The target is a LuxR family transcriptional regulator from Bacteroidota, possibly just one domain of it.

Target sequence: MNKIDKKQLKAEFLDSKPLMGVLTIYNRVENKTYIADSLNLTALSNRIRFMLNMGQFDNKNLQADWNQLGEGNFLFENAVIIPFENDKIIDYKRVVHHAATELKSKVSETTSIY

Starting minibinder sequence: GEEEIQAQEIEFLVEKLLKEEKIDEKVGKSVLESIEKLKKAVKKSPQAGKKRLAKQKKKVDKKVDEDTANEIFNENLILLQILIKNN

Co-folded model of the target and the binder:
Amino acid sequence: MNKIDKKQLKAEFLDSKPLMGVLTIYNRVENKTYIADSLNLTALSNRIRFMLNMGQFDNKNLQADWNQLGEGNFLFENAVIIPFENDKIIDYKRVVHHAATELKSKVSETTSIY
Amino acid sequence: GEEEIQAQEIEFLVEKLLKEEKIDEKVGKSVLESIEKLKKAVKKSPQAGKKRLAKQKKKVDKKVDEDTANEIFNENLILLQILIKNN
């Protein structure tokens, strides 16, 4: 393992590109799904899990089920991954929002949506 | 160690967000100051650290767009986890 090199660490940080797309959180017991889009799926997933474990998540129905059933009954999945395209100007916020809307329409045919 | 590396990652994120004009200097300074506030809180207890992070999240959410807030939160959460592990 190399000695810590601040210039190299900074360069690696700046070159990273997080996955973007649509996160689903599936309640196996109640057959309910939470759906949210993000430009950084890992950051979104980490934040939601932390807030749910603190009892402070904004979706009251999901929070209640999380408290009653426990984390082990929920499946976190990056249901849609939107590829980054270097050479194009793309409004990725709009793209991930649209993908989440389409997924909600499809999933709602068989599953309750939080 | 891990703590110093993560603190540097938070500094890099703040620098990047300032350059991209996604945060102002006041928010950037607040995020950097939270590093020491998290350290102090975790010394009292892991739960105090978690409460401090949740408090910071609420303040940041009011000032920046959701994706920026989530990136800031994620880097601070990683620091919190390191601090709890090492305490």
């Amino acid at each position: 393992m190399n000695k810590i090199d601040k210039k190299q660490l900074k360069a690696e940080f700046l070159d990273s590109k997080p996955l973007m797309g649509v996160l689903t959180i599936y309640n196996r017991v109640e057959n309910k799904t939470y759906i949210a889009d993000s430009l950084n799926l890992t950051a979104l997933s980490n934040r939601i899990r932390f807030m749910l474990n603190m009892g402070q998540f904004d979706n009251k129905n999901l929070q209640a089920d999380w408290n009653q059933l426990g984390e082990g009954n929920f499946l976190f999945e990056n249901a849609v991954i939107i590829p980054f395209e270097n050479d194009k100007i793309i409004d990725y916020k709009r793209v991930v929002h649209h993908a989440a809307t389409e997924l909600k329409s499809k999933v709602s045919e068989t599953t309750s949506i939080y | 160690g891990e703590e110093e590396i993560q603190a540097q990652e938070i500094e890099f994120l703040v620098e990047k967000l300032l350059k991209e004009e996604k945060i102002d200097e006041k928010v950037g300074k607040s995020v950097l100051e939270s590093i020491e506030k998290l350290k102090k809180a975790v010394k009292k207890s892991p739960q105090a650290g978690k409460k401090r992070l949740a408090k910071q999240k609420k303040k940041v959410d009011k000032k920046v767009d959701e994706d920026t807030a989530n990136e800031i939160f994620n880097e601070n959460l990683i620091l919190l986890q390191i601090l709890i592990k090492n305490n």

Every structure and outcome here comes from computer prediction, and none has been measured.

## Round 1: Glu9

The edit is leucine in place of Glu9, a helix 1 residue that only grazes the target's Leu9 and Phe13. When it is introduced, predicted binding improves greatly. The leucine packs against both, probably suiting this greasy patch better than a charge does. This design becomes the template, the one that subsequent edits build on.

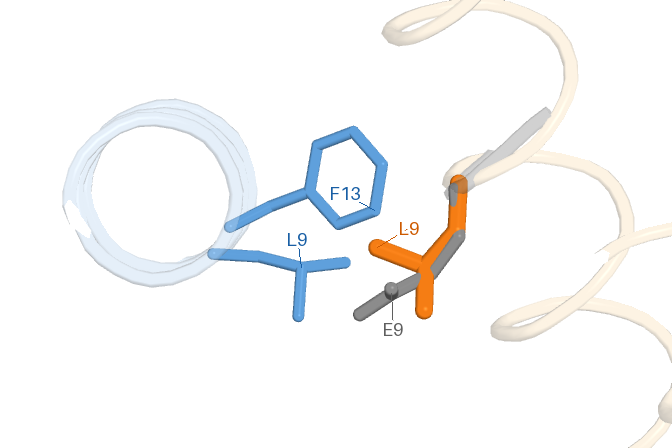
Leucine in place of Glu9 beside the target's Leu9 and Phe13, with the old side chain gray, the new one orange and target residues blue. These views use one predicted model apiece and draw its polar contacts as dashes; the discussion ignores those that don't recur across predictions.

## Round 2: Phe12

Next is alanine in place of Phe12, which rests on the target's Lys6, Leu9, Lys10 and Phe13. For predicted binding, the edit is inconsequential. Alanine touches the target's Lys10 and Leu14, and the ring seems dispensable despite its broad contact. The template stays.

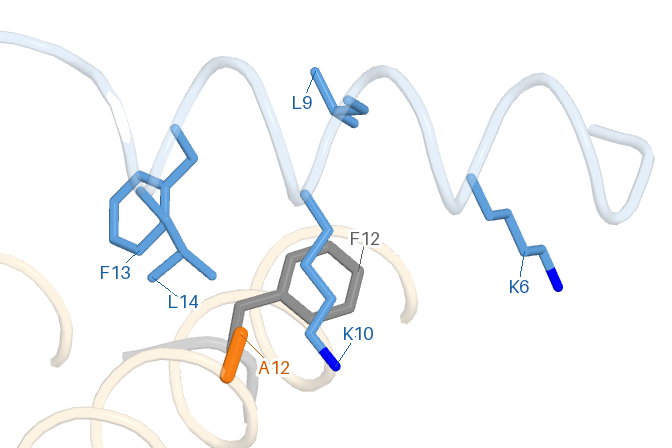
Alanine in place of Phe12, with the target's Lys6, Leu9, Lys10, Phe13 and Leu14.

## Round 3: Gln8

This round puts isoleucine in place of Gln8, which touches the target's Met1 and Leu9 and hydrogen-bonds to its Lys6. The variant's predicted binding surpasses the template's. Isoleucine packs on the target's Ile4 and Lys6, and that nonpolar contact may outweigh the lost hydrogen bond. Ile8 joins the template.

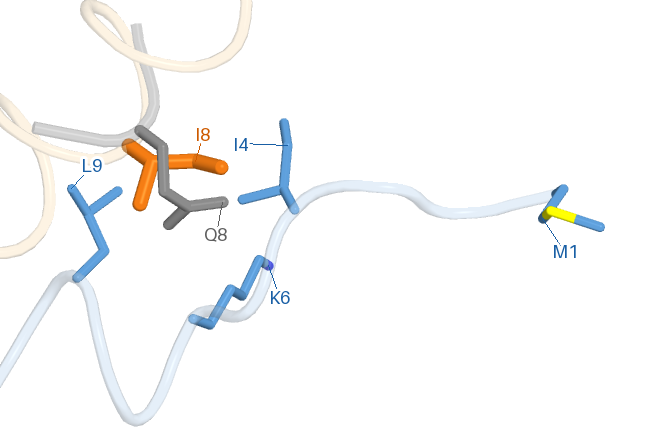
Isoleucine in place of Gln8, with the target's Met1, Ile4, Lys6 and Leu9.

## Round 4: Ile5, Ile8 and Gln81

The edits are aspartate in place of Ile5, glutamate in place of Ile8 and lysine in place of Gln81. Ile5 packs on the target's Ile4 and Leu9, Ile8 on its Ile4 and Lys6, and Gln81 makes no lasting contact. The modelled interaction loses much of its strength, and the edits are dropped. The binder cannot be placed reliably. Charges facing nonpolar residues are a plausible cause, though no edit is tested alone.

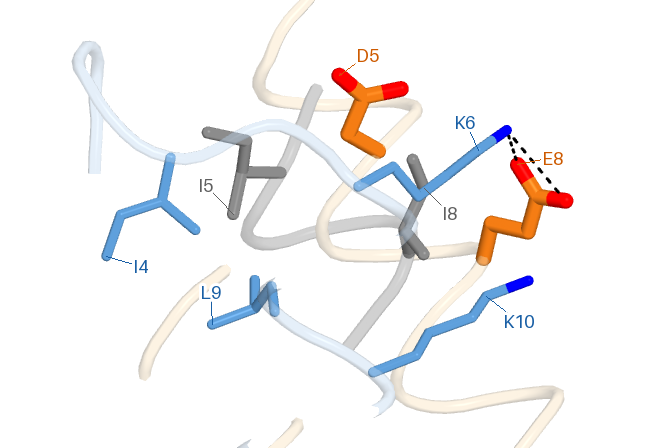
Glutamate in place of Ile8 and aspartate in place of Ile5, with the target's Ile4, Lys6, Leu9 and Lys10.

## Round 5: Phe12, Glu15 and Glu71

Here we have methionine in place of Phe12, leucine in place of Glu15 and leucine in place of Glu71. Phe12 lies on the target's Leu9, Lys10 and Phe13, Glu15 forms a salt bridge with its Lys10, and Glu71 brushes its Asn40. For predicted binding, the combination is highly detrimental and is discarded. Met12 keeps the ring's partners and Leu71 packs on Asn40, but Leu15 loses touch. The missing salt bridge is one suspect.

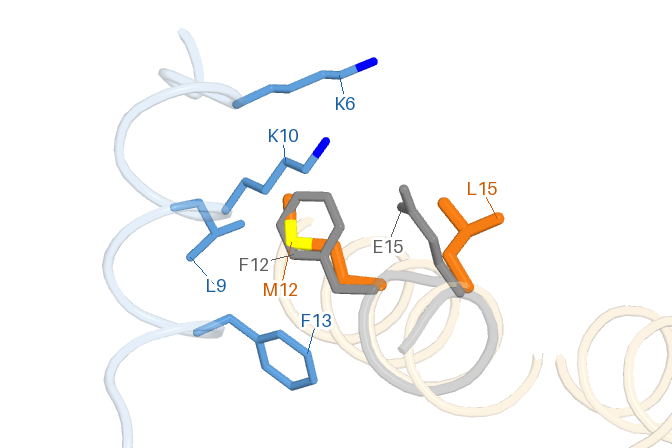
Methionine in place of Phe12 and leucine in place of Glu15, with the target's Lys6, Leu9, Lys10 and Phe13.

## Round 6: Glu4, Glu66 and Asp67

This variant has glutamine in place of Glu4, aspartate in place of Glu66 and valine in place of Asp67. Glu4 skims the target's Ile4. On helix 4, Glu66 pairs with the target's Arg47, while Asp67 pairs with its Lys93 and hydrogen-bonds to its Leu39 backbone. So edited, the binder is expected to bind far less strongly, and the template stands. No dependable pose emerges, perhaps because valine cannot replace those polar bonds or because aspartate has less reach than glutamate.

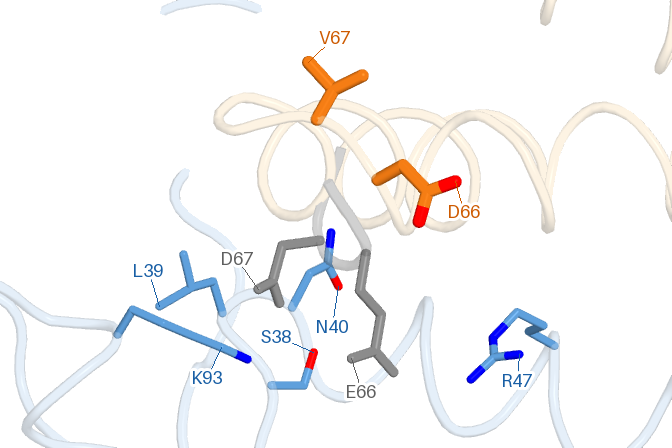
Valine in place of Asp67 and aspartate in place of Glu66, overlaid on the template's pose near the target's Leu39, Arg47 and Lys93.

## Round 7: Glu4

Now comes leucine in place of Glu4, at the fringe of the target's Ile4. With this edit, predicted binding weakens sharply, so Glu4 stays. The leucine finds no steady partner, and the contacts do not explain so large a drop.

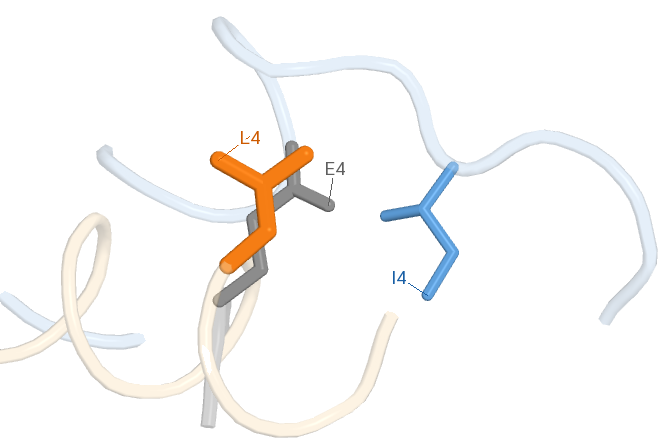
Leucine in place of Glu4, with the target's Ile4.

## Round 8: Ala54

On helix 3, the edit is tyrosine in place of Ala54, which lightly touches the target's Phe50 and Gln56. For predicted binding it is harmful, and it is not kept. Tyrosine packs on the target's Met51 and hydrogen-bonds to Gln56, but the binder's Glu66 loses its salt bridge and Asp67 its backbone hydrogen bond. The bulky ring may nudge the binder out of position.

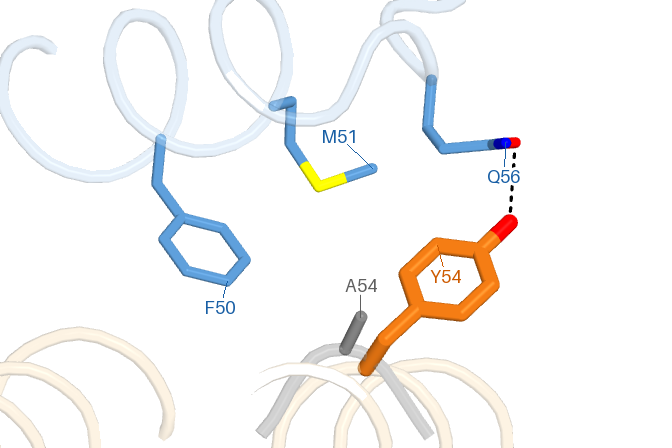
Tyrosine in place of Ala54, with the target's Phe50, Met51 and Gln56.

## Round 9: Phe73

This round tries tyrosine in place of Phe73, which packs from helix 4 against the target's Arg47 and Phe50. Predicted binding trails the template's by a wide margin, so phenylalanine remains. The partners are unchanged and offer no explanation, though the added hydroxyl may be hard to accommodate.

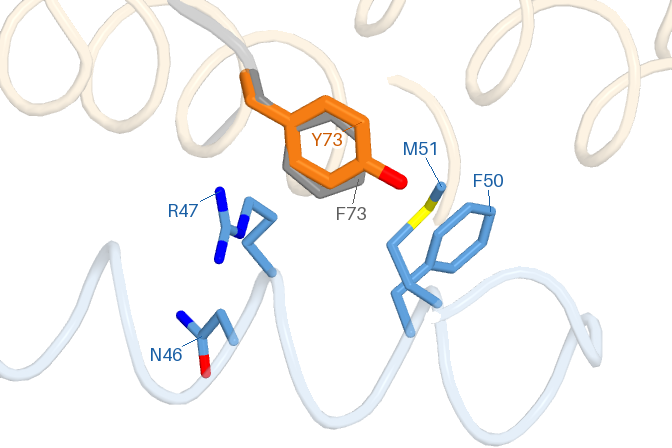
Tyrosine in place of Phe73, with the target's Asn46, Arg47, Phe50 and Met51.

## Round 10: Leu9, Glu15 and Phe73

The edits are glutamine in place of Leu9, leucine in place of Glu15 and isoleucine in place of Phe73. The old residues meet, respectively, the target's Leu9 and Phe13, its Lys10, and its Arg47 and Phe50. The computed interaction loses considerable strength, and the template holds. The binder's placement becomes uncertain. Each edit alters an established contact, so any could be responsible.

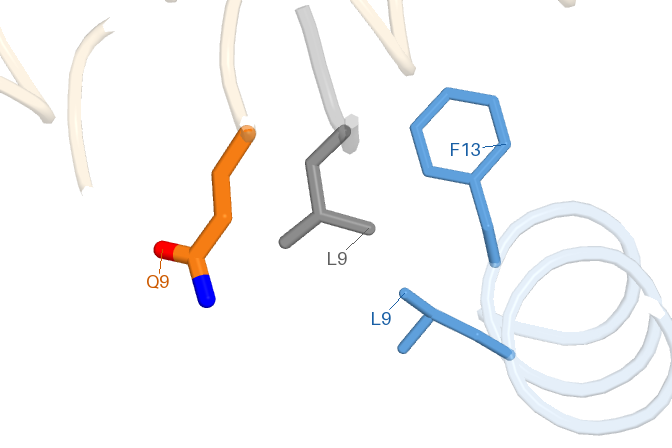
Glutamine in place of Leu9, overlaid on the template's pose beside the target's Leu9 and Phe13.

## Round 11: Lys51, Phe73 and Leu80

Next come isoleucine in place of Lys51, methionine in place of Phe73 and lysine in place of Leu80. Lys51 grazes the target's Met54, Phe73 sits on its Arg47 and Phe50, and Leu80 just reaches Phe50. For predicted binding, the set is very detrimental and is left behind. There is no trustworthy pose to inspect, but losing a ring or adding a charge near the target's Phe50 could be costly.

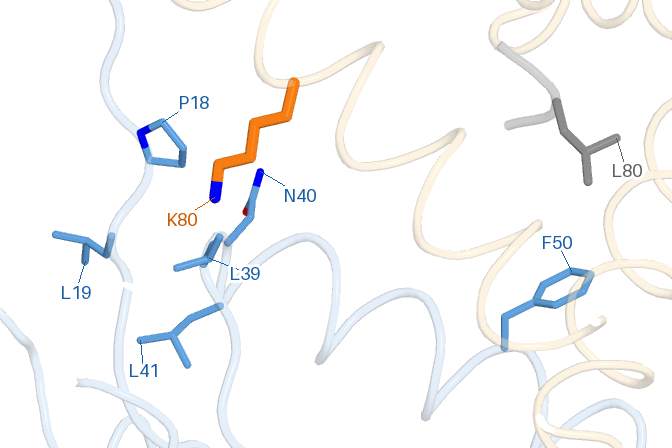
Lysine in place of Leu80, overlaid on the template's pose with the target's Pro18, Leu19, Leu39, Asn40, Leu41 and Phe50.

## Round 12: Ile8

The edit is tyrosine in place of Ile8, which contacts the target's Ile4 and Lys6. This binder is expected to bind about as strongly as the template, which keeps Ile8. Tyrosine retains both partners and adds the target's Leu9, suggesting that this position accepts nonpolar surface in different shapes.

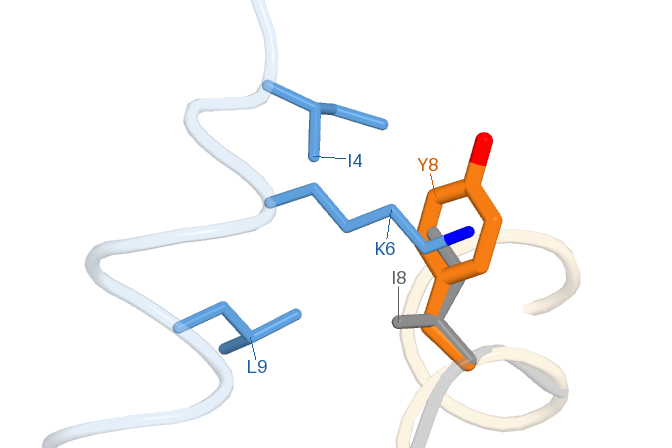
Tyrosine in place of Ile8, with the target's Ile4, Lys6 and Leu9.

## Round 13: Lys57, Lys58 and Asn70

This variant has tyrosine in place of Lys57, leucine in place of Lys58 and aspartate in place of Asn70. Lys57 packs on the target's Met51 and Arg47, close to the arginine's like charge. Lys58 has no steady partner, and Asn70 hydrogen-bonds to Arg47. When the edits are introduced, predicted binding improves, and all enter the template.

Tyr57 hydrogen-bonds to the target's Arg47 and joins Leu58 in packing on its Met51. Asp70 forms a salt bridge with Arg47 and touches the target's Ala43 and Leu44. Trading repulsion for attraction around the arginine probably helps, as may covering the methionine, but the credit cannot be divided.

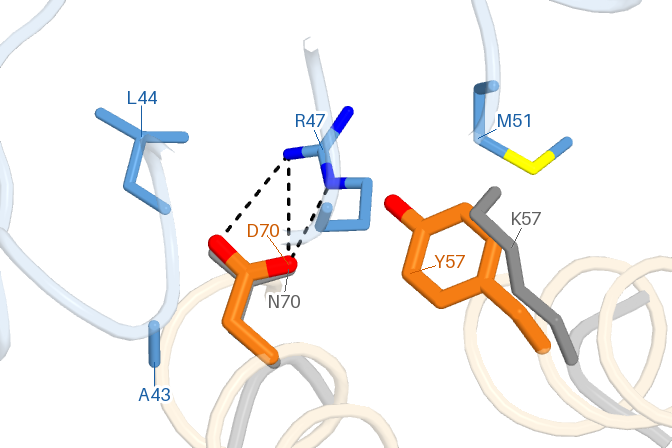
Aspartate in place of Asn70 and tyrosine in place of Lys57, with the target's Ala43, Leu44, Arg47 and Met51.

## Round 14: Lys16, Gln47 and Asp70

The edits are aspartate in place of Lys16, aspartate in place of Gln47 and asparagine in place of Asp70. Lys16 rests on the target's Leu14, Gln47 brushes its Met54, and Asp70 pairs with its Arg47. For predicted binding, the combination is very harmful and is dropped. Asp16 takes over Glu15's salt bridge to the target's Lys10, Asp47 makes no stable contact, and Asn70 holds Arg47 by a hydrogen bond instead of a salt bridge. Any of these shifts might contribute.

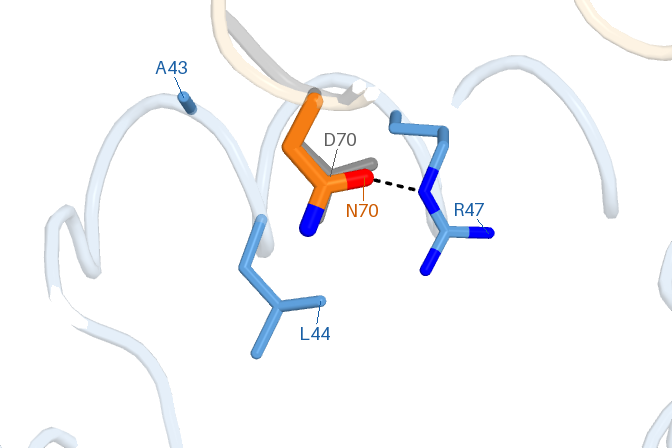
Asparagine in place of Asp70, with the target's Ala43, Leu44 and Arg47.

## Round 15: Tyr57

Here the edit is methionine in place of Tyr57, which packs on the target's Met51 and hydrogen-bonds to its Arg47. Predicted binding trails the template's, so tyrosine stays. Methionine holds neither partner steadily, suggesting that tyrosine offers more than the mere absence of a positive charge.

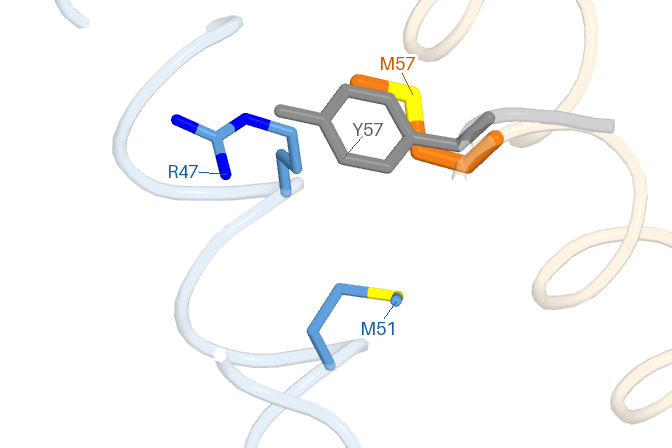
Methionine in place of Tyr57, with the target's Arg47 and Met51.

## Round 16: Leu53

This round puts tryptophan in place of Leu53, which packs from helix 3 on the target's Phe50. The modelled interaction loses a great deal of strength, and Leu53 is retained. Tryptophan reaches the target's Met51 as well as Phe50, but may be too large to sit comfortably there.

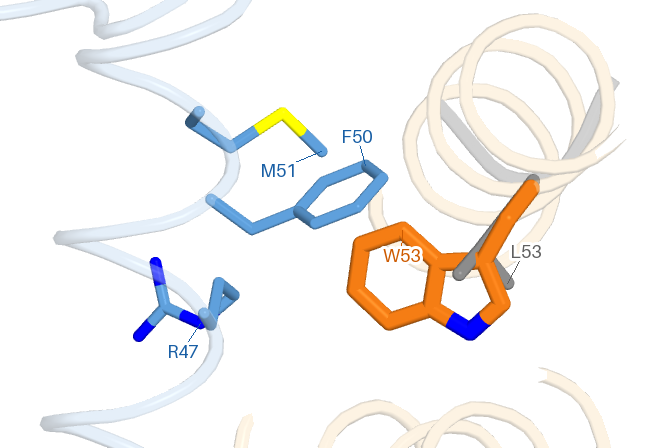
Tryptophan in place of Leu53, with the target's Arg47, Phe50 and Met51.

## Round 17: Asp67

The edit is methionine in place of Asp67, which bonds to the target's Leu39 backbone and Lys93 side chain. This binder is expected to bind far less strongly, so the template is unchanged. Its position cannot be modelled with confidence. Like valine in round 6, methionine lacks the carboxylate, which probably anchors this part of the interface.

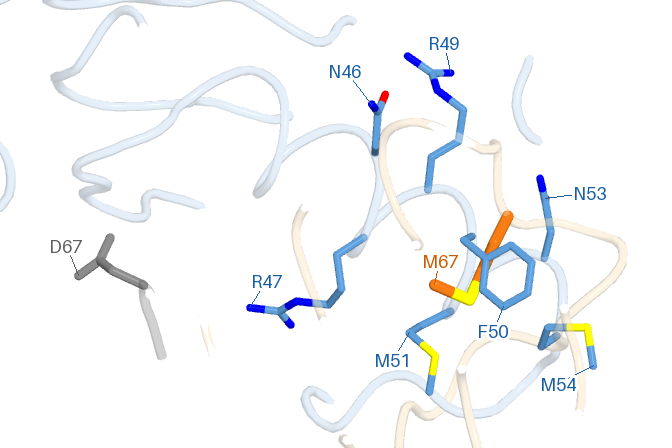
Methionine in place of Asp67, overlaid on the template's pose, with target residues including Asn46, Arg47, Phe50 and Met51.

## What this target wants

The best design is the round 13 template, carrying Ile8, Leu9, Tyr57, Leu58 and Asp70. Its interface is modelled with confidence, and its predicted binding is far better than the starting design's.

Final sequence: GEEEIQAILIEFLVEKLLKEEKIDEKVGKSVLESIEKLKKAVKKSPQAGKKRLAKQYLKVDKKVDEDTADEIFNENLILLQILIKNN

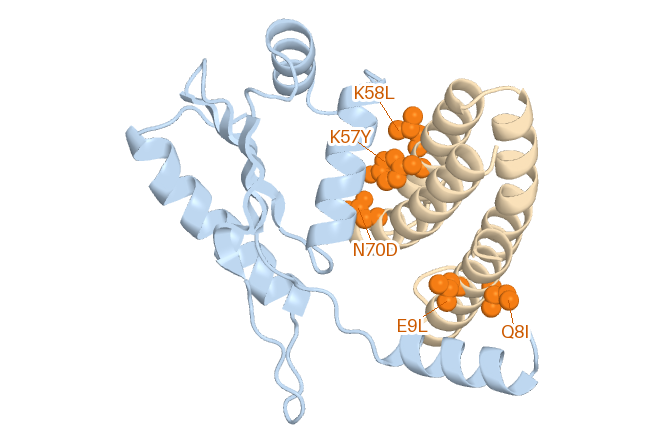
The final complex, with the target pale blue, the binder pale orange and side chains that differ from the start as orange spheres.

On binder helix 1, the predictions favor leucine at 9 against the target's Leu9 and Phe13, and isoleucine or tyrosine at 8. Position 12 tolerates alanine. Glu4 is best kept, and probably also Glu15, opposite the target's Lys10.

On helices 3 and 4, they favor Leu53 and Phe73 against the target's Phe50, and a small residue at 54. Around the target's Arg47 and Met51, they favor Tyr57 together with Leu58 and Asp70, alongside the existing Glu66. Position 67 appears to need its acid, facing the target's Leu39 backbone and Lys93.

The predictions argue against bulky rings at 53 and 54, a hydroxyl on Phe73, a nonpolar residue at 67 and, less certainly, acids at 5 and 8. Extra contact does not always bring better predicted binding.